A minibinder for a restriction endonuclease S subunit

A tryptophan on a loop near the start of the target chain is the landmark of this site. Beside it lie a short helix and strands bearing leucine, valine and phenylalanine. The target is restriction endonuclease subunit S from the Terrabacteria group, possibly just one domain of it. All structures here are computer models, and the binding effects drawn from them are estimates that no experiment has checked.

Target sequence: MAGEWKRYQVATLIESGALVVGDGYRAKNSELTSSGLPFARVSNINAGFFFKDADYFPEENLRLVGNKVSQPGDVVFTSKGTVGRFGFVSSDTPRFVYSPQLCFLALGGSSTD

Starting binder, 66 residues: MSFRENLRKRIEDLLRKGKKPEPPPFLDKNGNRKPSDEEILEMILYGYSEIARREGLDALRRLLRQ

Modelled complex:
Amino acid sequence: MAGEWKRYQVATLIESGALVVGDGYRAKNSELTSSGLPFARVSNINAGFFFKDADYFPEENLRLVGNKVSQPGDVVFTSKGTVGRFGFVSSDTPRFVYSPQLCFLALGGSSTD
Amino acid sequence: MSFRENLRKRIEDLLRKGKKPEPPPFLDKNGNRKPSDEEILEMILYGYSEIARREGLDALRRLLRQ
């Protein structure tokens, strides 16, 4: 039996601000570097997050990406046709910038309950 | 009860009872569909339960107070 937890509807939670949905930052190739925060694509999700050989986004430009930087607690899915890739951002996951291939759901602020 | 409070309380109850949450069965289906509401909610529950198991209840409470 689902109880109270499964009575929630995700659309209602998003409308109220209890969950925040977002997608990735559409970076130009010229914005990507070899250092900074990883720029996460579907290829970086494979039973966890793996940033070996990743593109990177420079920290000095992070104001450009808005809320498209990962936080612990984000639930992450692929935004297009790639099968079954999802992940949960833990406290041990390094901060990364979402590419447009990814979609995320984050807890909203406590005042939006 | 707020969503955050419900989440926190559910996880604390599971840990008090010594239960280990299981990852949701996230399908053997094609990636052309988005997850259902139930799958999303179970992943949220699972993910925060893992934080509590690995890092302790204080870490969980800190995340859910923000």

The binder's first and third helices meet around that tryptophan, the target's Trp5, and the third continues across the strands. Each candidate makes replacements in the binder and is compared with the parent, the best design so far.

1. Asparagine in place of Ile44 is predicted to be harmful. In the parent, this third-helix isoleucine rests against the target's Trp5 and Leu19, while the candidate yields no reliable model of the complex. A polar amide probably cannot make up for the water it would shed in such an oily spot.

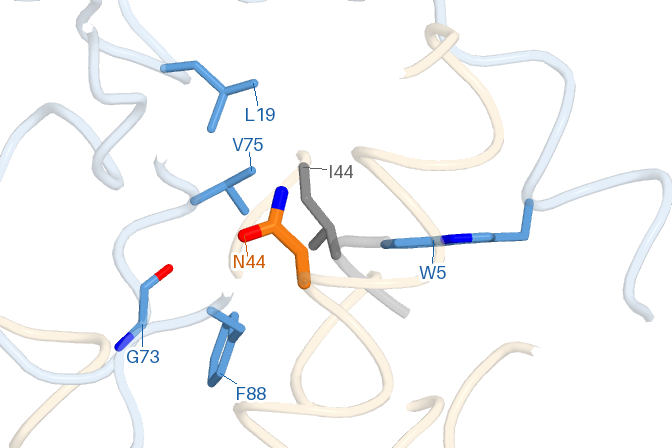
Asparagine in place of Ile44 near the target's Trp5 and Leu19, with the old side chain gray, the new one orange and target residues blue. Dashes in these pictures mark polar contacts in a single prediction; a bond that most other predictions lack is treated as absent in the text.

2. With tryptophan in place of Ile44 and alanine in place of Tyr48, predicted affinity decreases. Tyr48 had covered the target's Gly73, Phe88 and Leu107, and now the binder's placement is uncertain. Crowding at 44 or a hollow left at 48 could each be responsible.

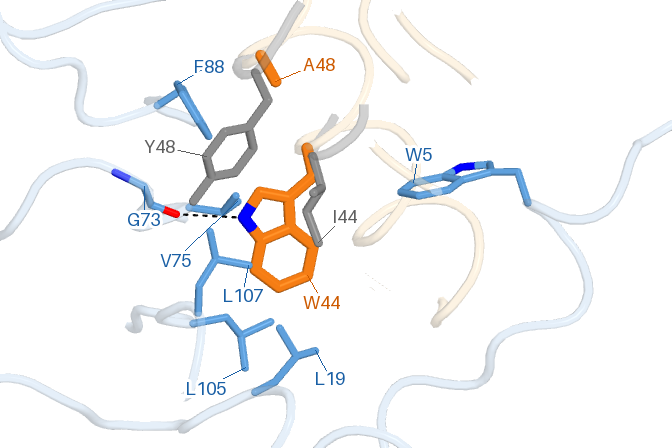
Tryptophan in place of Ile44 and alanine in place of Tyr48, among the target's Trp5, Leu19, Phe88 and Leu107.

3. Methionine in place of Ile51 is predicted to be harmless, with no clear gain. Either hydrophobic side chain leans on the target's Phe88, and nearby contacts are merely traded. The starting design remains the parent.

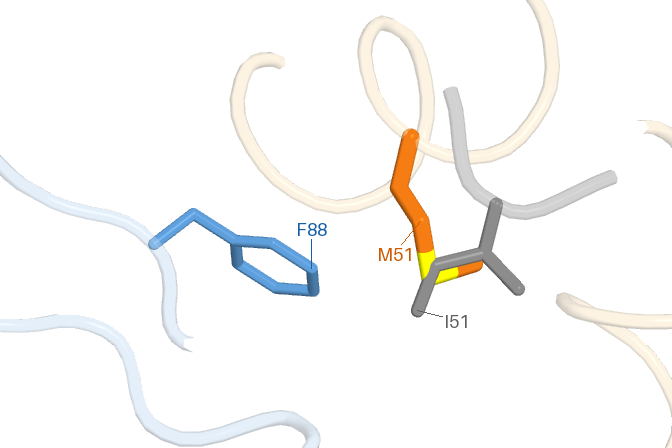
Methionine in place of Ile51 beside the target's Phe88.

4. Valine in place of Gly31, together with phenylalanine in place of Tyr48, gives a better predicted binder. Gly31, in a loop, only grazed the target. Val31 settles against the target's Gly84 and forms a backbone hydrogen bond with it, while the binder's Asn30 gains a hydrogen bond to the target's Arg85. Phe48 keeps the tyrosine's partners, so the hydroxyl appears dispensable. Either replacement could supply the benefit, and both pass into the new parent.

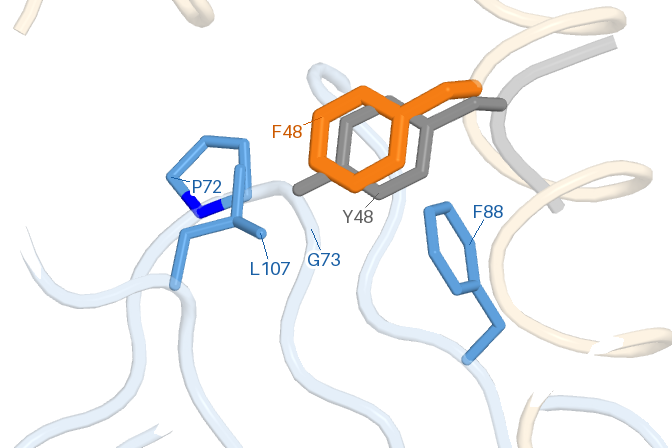
Phenylalanine in place of Tyr48 by the target's Pro72, Gly73, Phe88 and Leu107.

5. Glutamine in place of Glu55 leaves predicted affinity about where it was. Late in the third helix, it retains the hydrogen bond to the target's Ser91 and adds one to Asp92. Water probably competes well for such bonds at the rim. The parent stays.

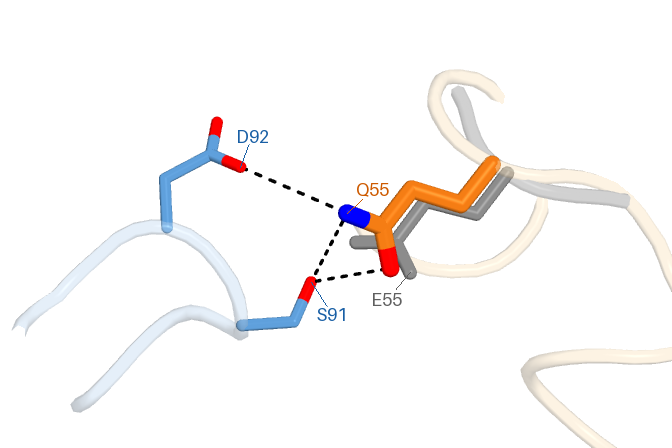
Glutamine in place of Glu55 near the target's Ser91 and Asp92.

6. Leucine in place of Phe3 is roughly equal by the score and is not kept. This first-helix position still touches the target's Trp5, Tyr8, Leu13 and Leu19, exchanging Leu107 for Ala18. The patch seems to need hydrophobic bulk without insisting on a ring.

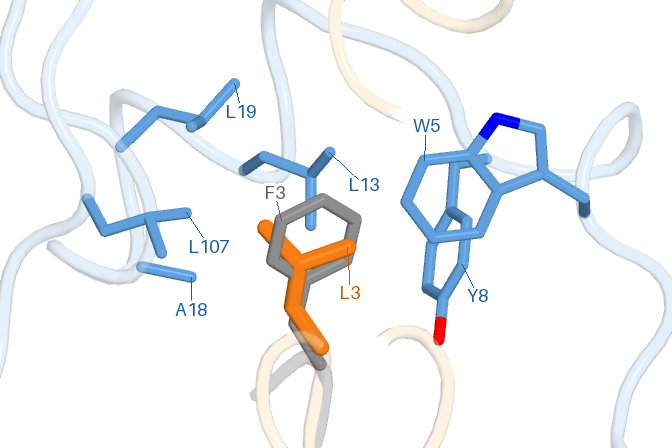
Leucine in place of Phe3 among the target's Trp5, Tyr8, Leu13, Ala18, Leu19 and Leu107.

7. Phenylalanine in place of Leu45 and glutamine in place of Phe48 are predicted to destabilize the complex severely. Leu45 had touched the target's Trp5, and Phe48 its Gly73, Phe88 and Leu107, but no dependable binding arrangement emerges now. Swapping a ring for a polar group on that hydrophobic surface is the likelier cause, though this pair alone cannot show it.

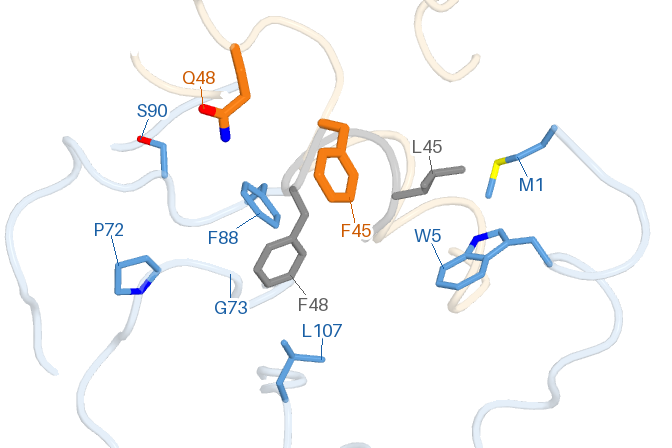
Phenylalanine in place of Leu45 and glutamine in place of Phe48, overlaid on the parent's pose near the target's Trp5, Phe88 and Leu107.

8. Serine in place of Val31 with tyrosine in place of Ile40 makes a poorer predicted binder. Ser31 loses the backbone bond to the target's Gly84. In the third helix, Tyr40 keeps the target's Val10 and Leu105 and reaches Val75 and Phe77, but the binder's Pro35 leaves Phe77. The larger ring may be displacing a neighbor, and either replacement could account for the loss.

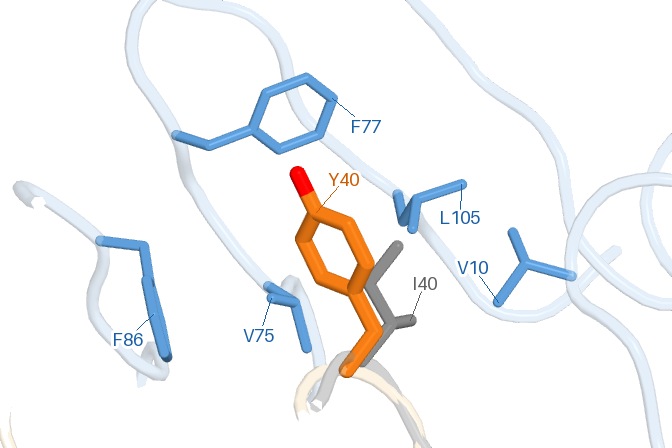
Tyrosine in place of Ile40 among the target's Val10, Val75, Phe77 and Leu105.

9. Phenylalanine in place of Leu27 and leucine in place of Glu39 are predicted to be harmless overall. Position 27, in the second helix, still only brushes the target's Phe86, and position 39 rests on it as before. The binder's Asn30 loses its bond to the target's Arg85. The added hydrophobicity finds no new partner, and neither replacement is kept.

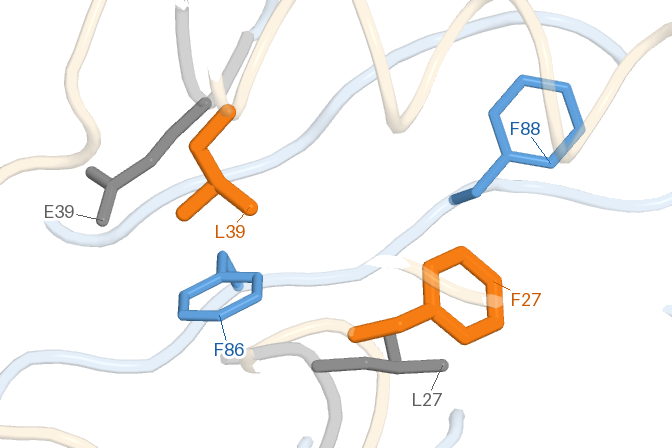
Phenylalanine in place of Leu27 and leucine in place of Glu39 near the target's Phe86 and Phe88.

10. Phenylalanine in place of Leu45, this time alone, is predicted to be helpful. Both side chains contact the target's Trp5, but a flat ring may cover its indole more fully. The binder's Asn32 also picks up the target's Val83. This candidate becomes the parent, and it points to glutamine at 48 as the trouble in candidate 7.

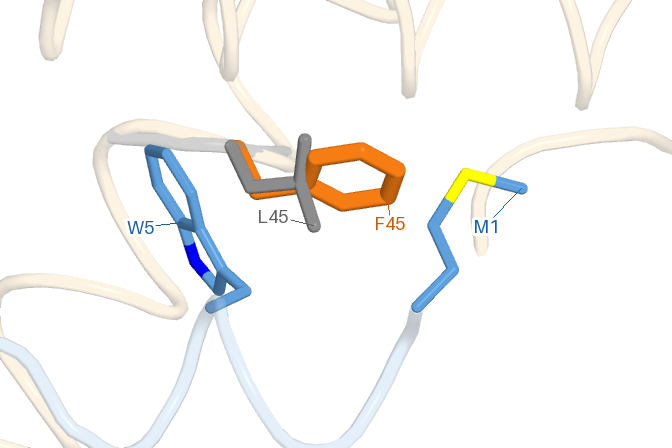
Phenylalanine in place of Leu45 beside the target's Met1 and Trp5.

11. With lysine in place of Asn30 and tyrosine in place of Ile40, predicted affinity decreases sharply. Lys30 lacks the hydrogen bond to the target's Arg85, and the binder's Val31 and Asn32 lose their holds on the target's Gly84, Phe86 and Val83. Tyr40 extends to the target's Val21 and Phe77. The binder's loop loosens in both candidates with this tyrosine, which casts suspicion on it without isolating it.

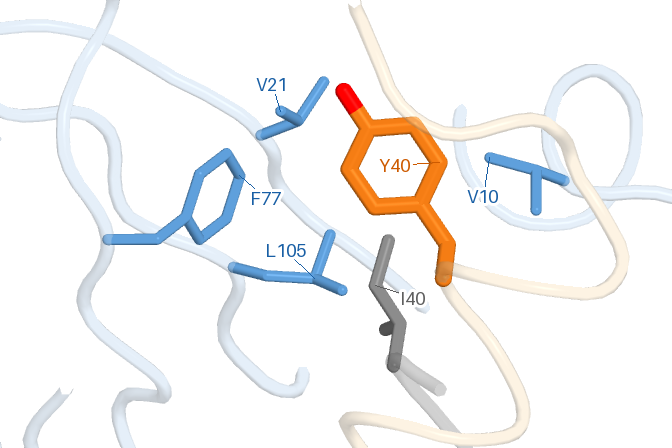
Tyrosine in place of Ile40 among the target's Val10, Val21, Phe77 and Leu105.

12. Serine in place of Val31, by itself, is inferior by the score. The backbone bond to the target's Gly84 survives, but the packing against Arg85 and Phe86 disappears, as do contacts made by the binder's Asn30 and Asn32. Valine's branched, nonpolar side chain apparently helps seat the loop. Serine may therefore explain some of candidate 8's loss too.

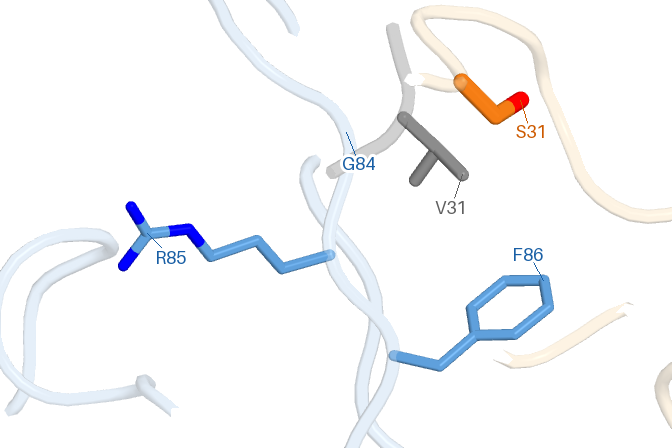
Serine in place of Val31 near the target's Gly84, Arg85 and Phe86.

13. Phenylalanine in place of Asp37 and lysine in place of Arg54 are predicted to destabilize the complex. Asp37, early in the third helix, had hydrogen bonded to the backbone of the target's Val10. Phenylalanine touches Val10 and Ala11 but cannot make that bond. Lys54, although still positive, drops arginine's salt bridge to the target's Asp92. Either missing polar link could matter.

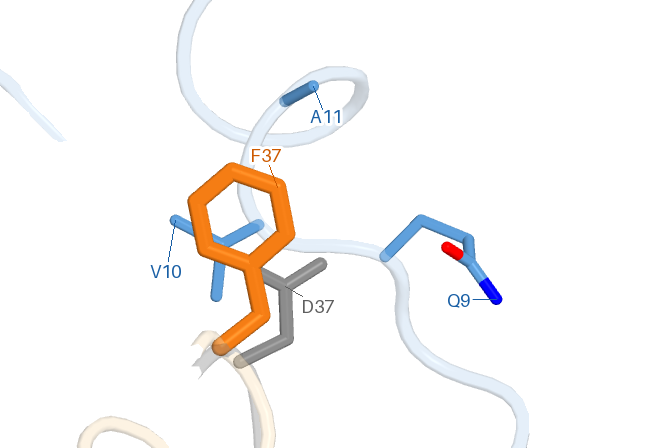
Phenylalanine in place of Asp37 by the target's Gln9, Val10 and Ala11.

14. Leucine in place of Arg10 plus isoleucine in place of Gly47 produces a much poorer predicted binder. Leu10, in the first helix, keeps the target's Trp5 but loses Glu4 and a bond to the Met1 backbone. Ile47 presses on the target's Val75, Phe77 and Phe86, where glycine took up almost no room. The binder shifts, and its loop loses the bonds to the target's Gly84 and Arg85. The isoleucine may wedge the third helix out of position, though the two effects cannot be separated.

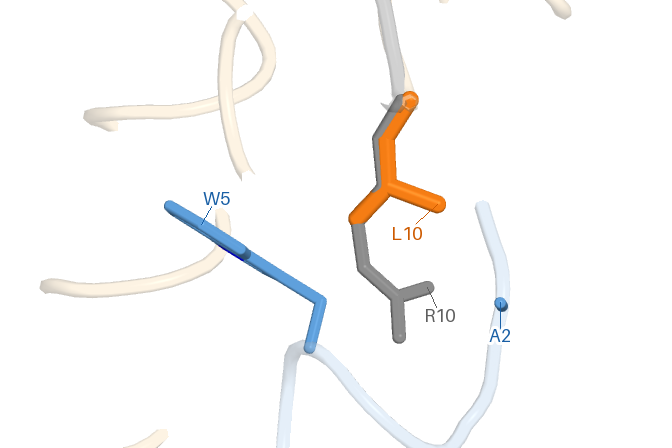
Leucine in place of Arg10 near the target's Ala2 and Trp5, with the parent overlaid on the new pose.

15. Histidine in place of Glu55 makes little difference to predicted affinity and is set aside. The hydrogen bond moves from the target's Ser91 to Asp92. As with glutamine, this edge position seems indifferent to which polar group it carries.

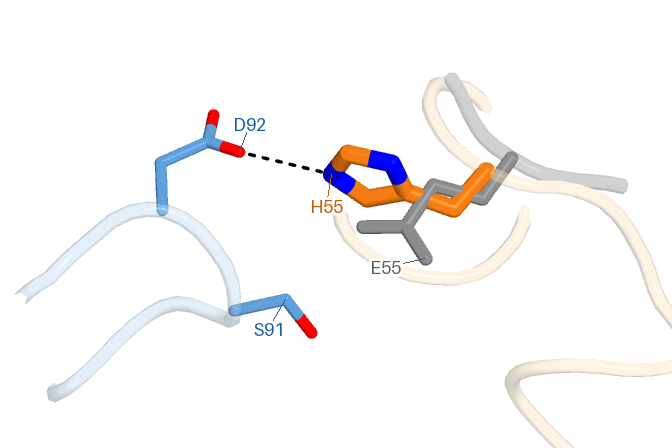
Histidine in place of Glu55 near the target's Ser91 and Asp92.

16. Tyrosine in place of Leu27 alongside valine in place of Ile44 is predicted to be harmful. Tyr27 makes firmer contact, lying against the target's Ala47, Phe86 and Gly87. Val44, one carbon shorter than isoleucine, keeps the target's Trp5 and Val75 but no longer reaches Leu19, and the binder's Phe3 slips off the target's Leu107. An underfilled core is a plausible cause, though the tyrosine may contribute.

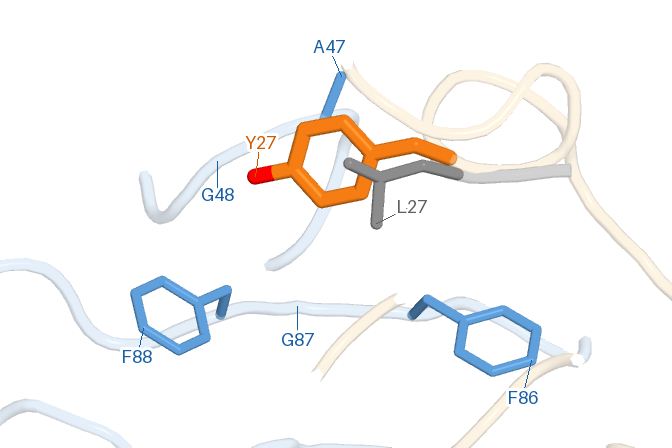
Tyrosine in place of Leu27 by the target's Ala47, Phe86 and Gly87.

17. Glutamate in place of Asn6 with tyrosine in place of Ile40 is far inferior by the score. In the first helix, Glu6 preserves the hydrogen bond to the target's Tyr8 and adds a salt bridge to Arg7, though it leaves Trp5. Tyr40 again reaches the target's Phe77, and the binder moves. Tyrosine at 40 has now fared badly with three different partners, suggesting that it is too bulky here.

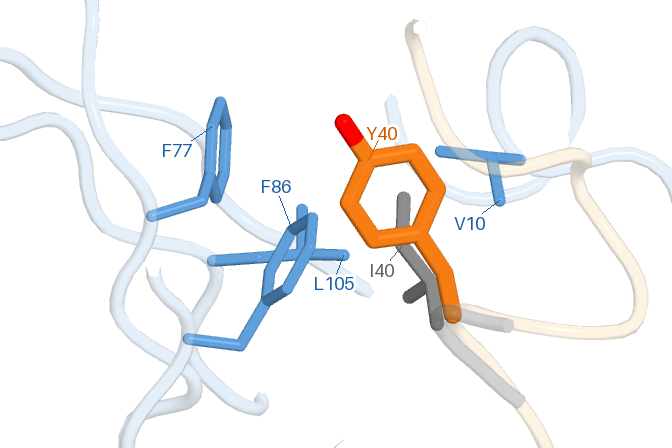
Tyrosine in place of Ile40 among the target's Val10, Phe77, Phe86 and Leu105.

18. Predicted affinity decreases with glutamine in place of Asp28. The backbone of this second-helix residue had hydrogen bonded to the target's Arg85, whereas Gln28 only skims Val83. The binder shifts, and its Asn30 and Val31 lose their hydrogen bonds too. Aspartate may shape the entry to the loop, or its charge may complement the arginine.

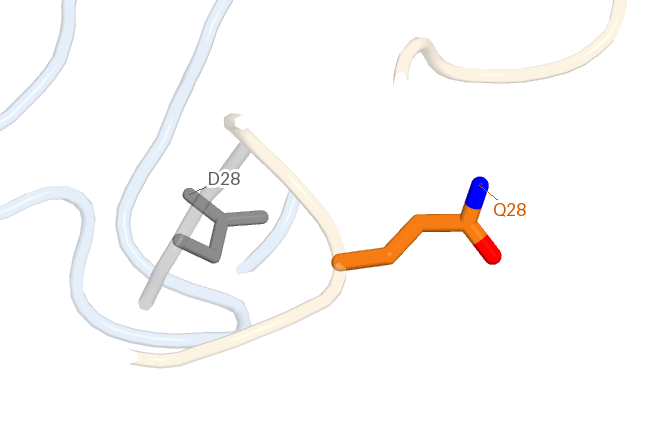
Glutamine in place of Asp28, with the parent overlaid on the new pose and no target residue near enough to draw.

19. Lysine in place of Asn30, methionine in place of Glu50 and methionine in place of Ile51 are together predicted to stabilize the complex. Met51 rests on the target's Phe88, which this parent's isoleucine scarcely reached, while position 50 has no lasting contact before or after. The binder shifts, giving up the loop's bonds to the target's Arg85 and Gly84. In exchange, its Phe26 moves from the target's Phe86 to Phe77, and its Met43 gains Phe77 and Leu105. Better hydrophobic packing may outweigh the lost bonds, but no single replacement can be credited: Met51 alone was neutral earlier, and Lys30 was part of a losing pair. All three are kept.

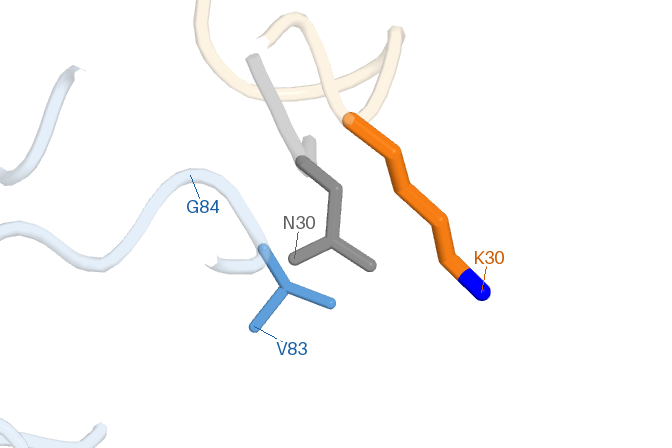
Lysine in place of Asn30 near the target's Val83 and Gly84, with the parent overlaid on the new pose.

Candidate 19 is the best design overall, a far better predicted binder than the start, with a confidently modeled interface. It carries Lys30, Val31, Phe45, Phe48, Met50 and Met51.

Final sequence: MSFRENLRKRIEDLLRKGKKPEPPPFLDKKVNRKPSDEEILEMIFYGFSMMARREGLDALRRLLRQ

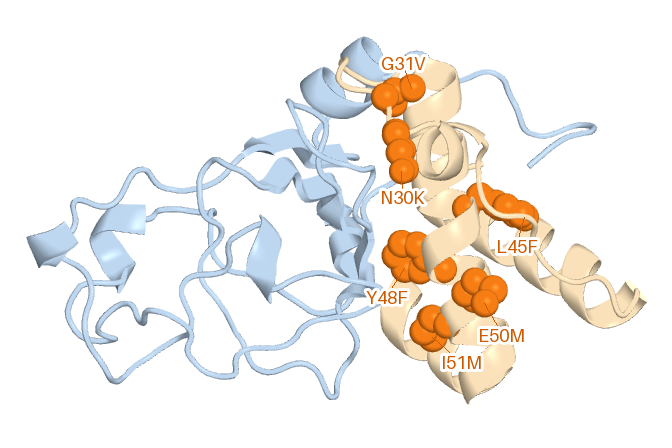
The final complex, with the target pale blue, the binder pale orange and side chains that differ from the start as orange spheres.

The predictions favor a closely fitted hydrophobic face along the binder's third helix. That means isoleucine at 40 against the target's Val10 and Leu105, isoleucine at 44 against Leu19, and an aromatic ring at 48 over Gly73, Phe88 and Leu107. Methionines at 43 and 51 extend the cover across the target's phenylalanines. Around the target's Trp5 and Tyr8, binder position 3 accepts phenylalanine or leucine. Phenylalanine is favored at 45 and valine at 31, although neither keeps a clear target contact in the final model.

Among the binder's polar residues, the predictions support keeping Asp28 and, less certainly, Arg10, Asp37 and Arg54. Position 55 tolerates several polar side chains, and the loop's hydrogen bonds can apparently be traded for packing. They argue against polar side chains at 44 or 48 and serine at 31. On the evidence of paired replacements, they also discourage tyrosine at 40, a change of size at 44, and shrinking 48 or enlarging 47.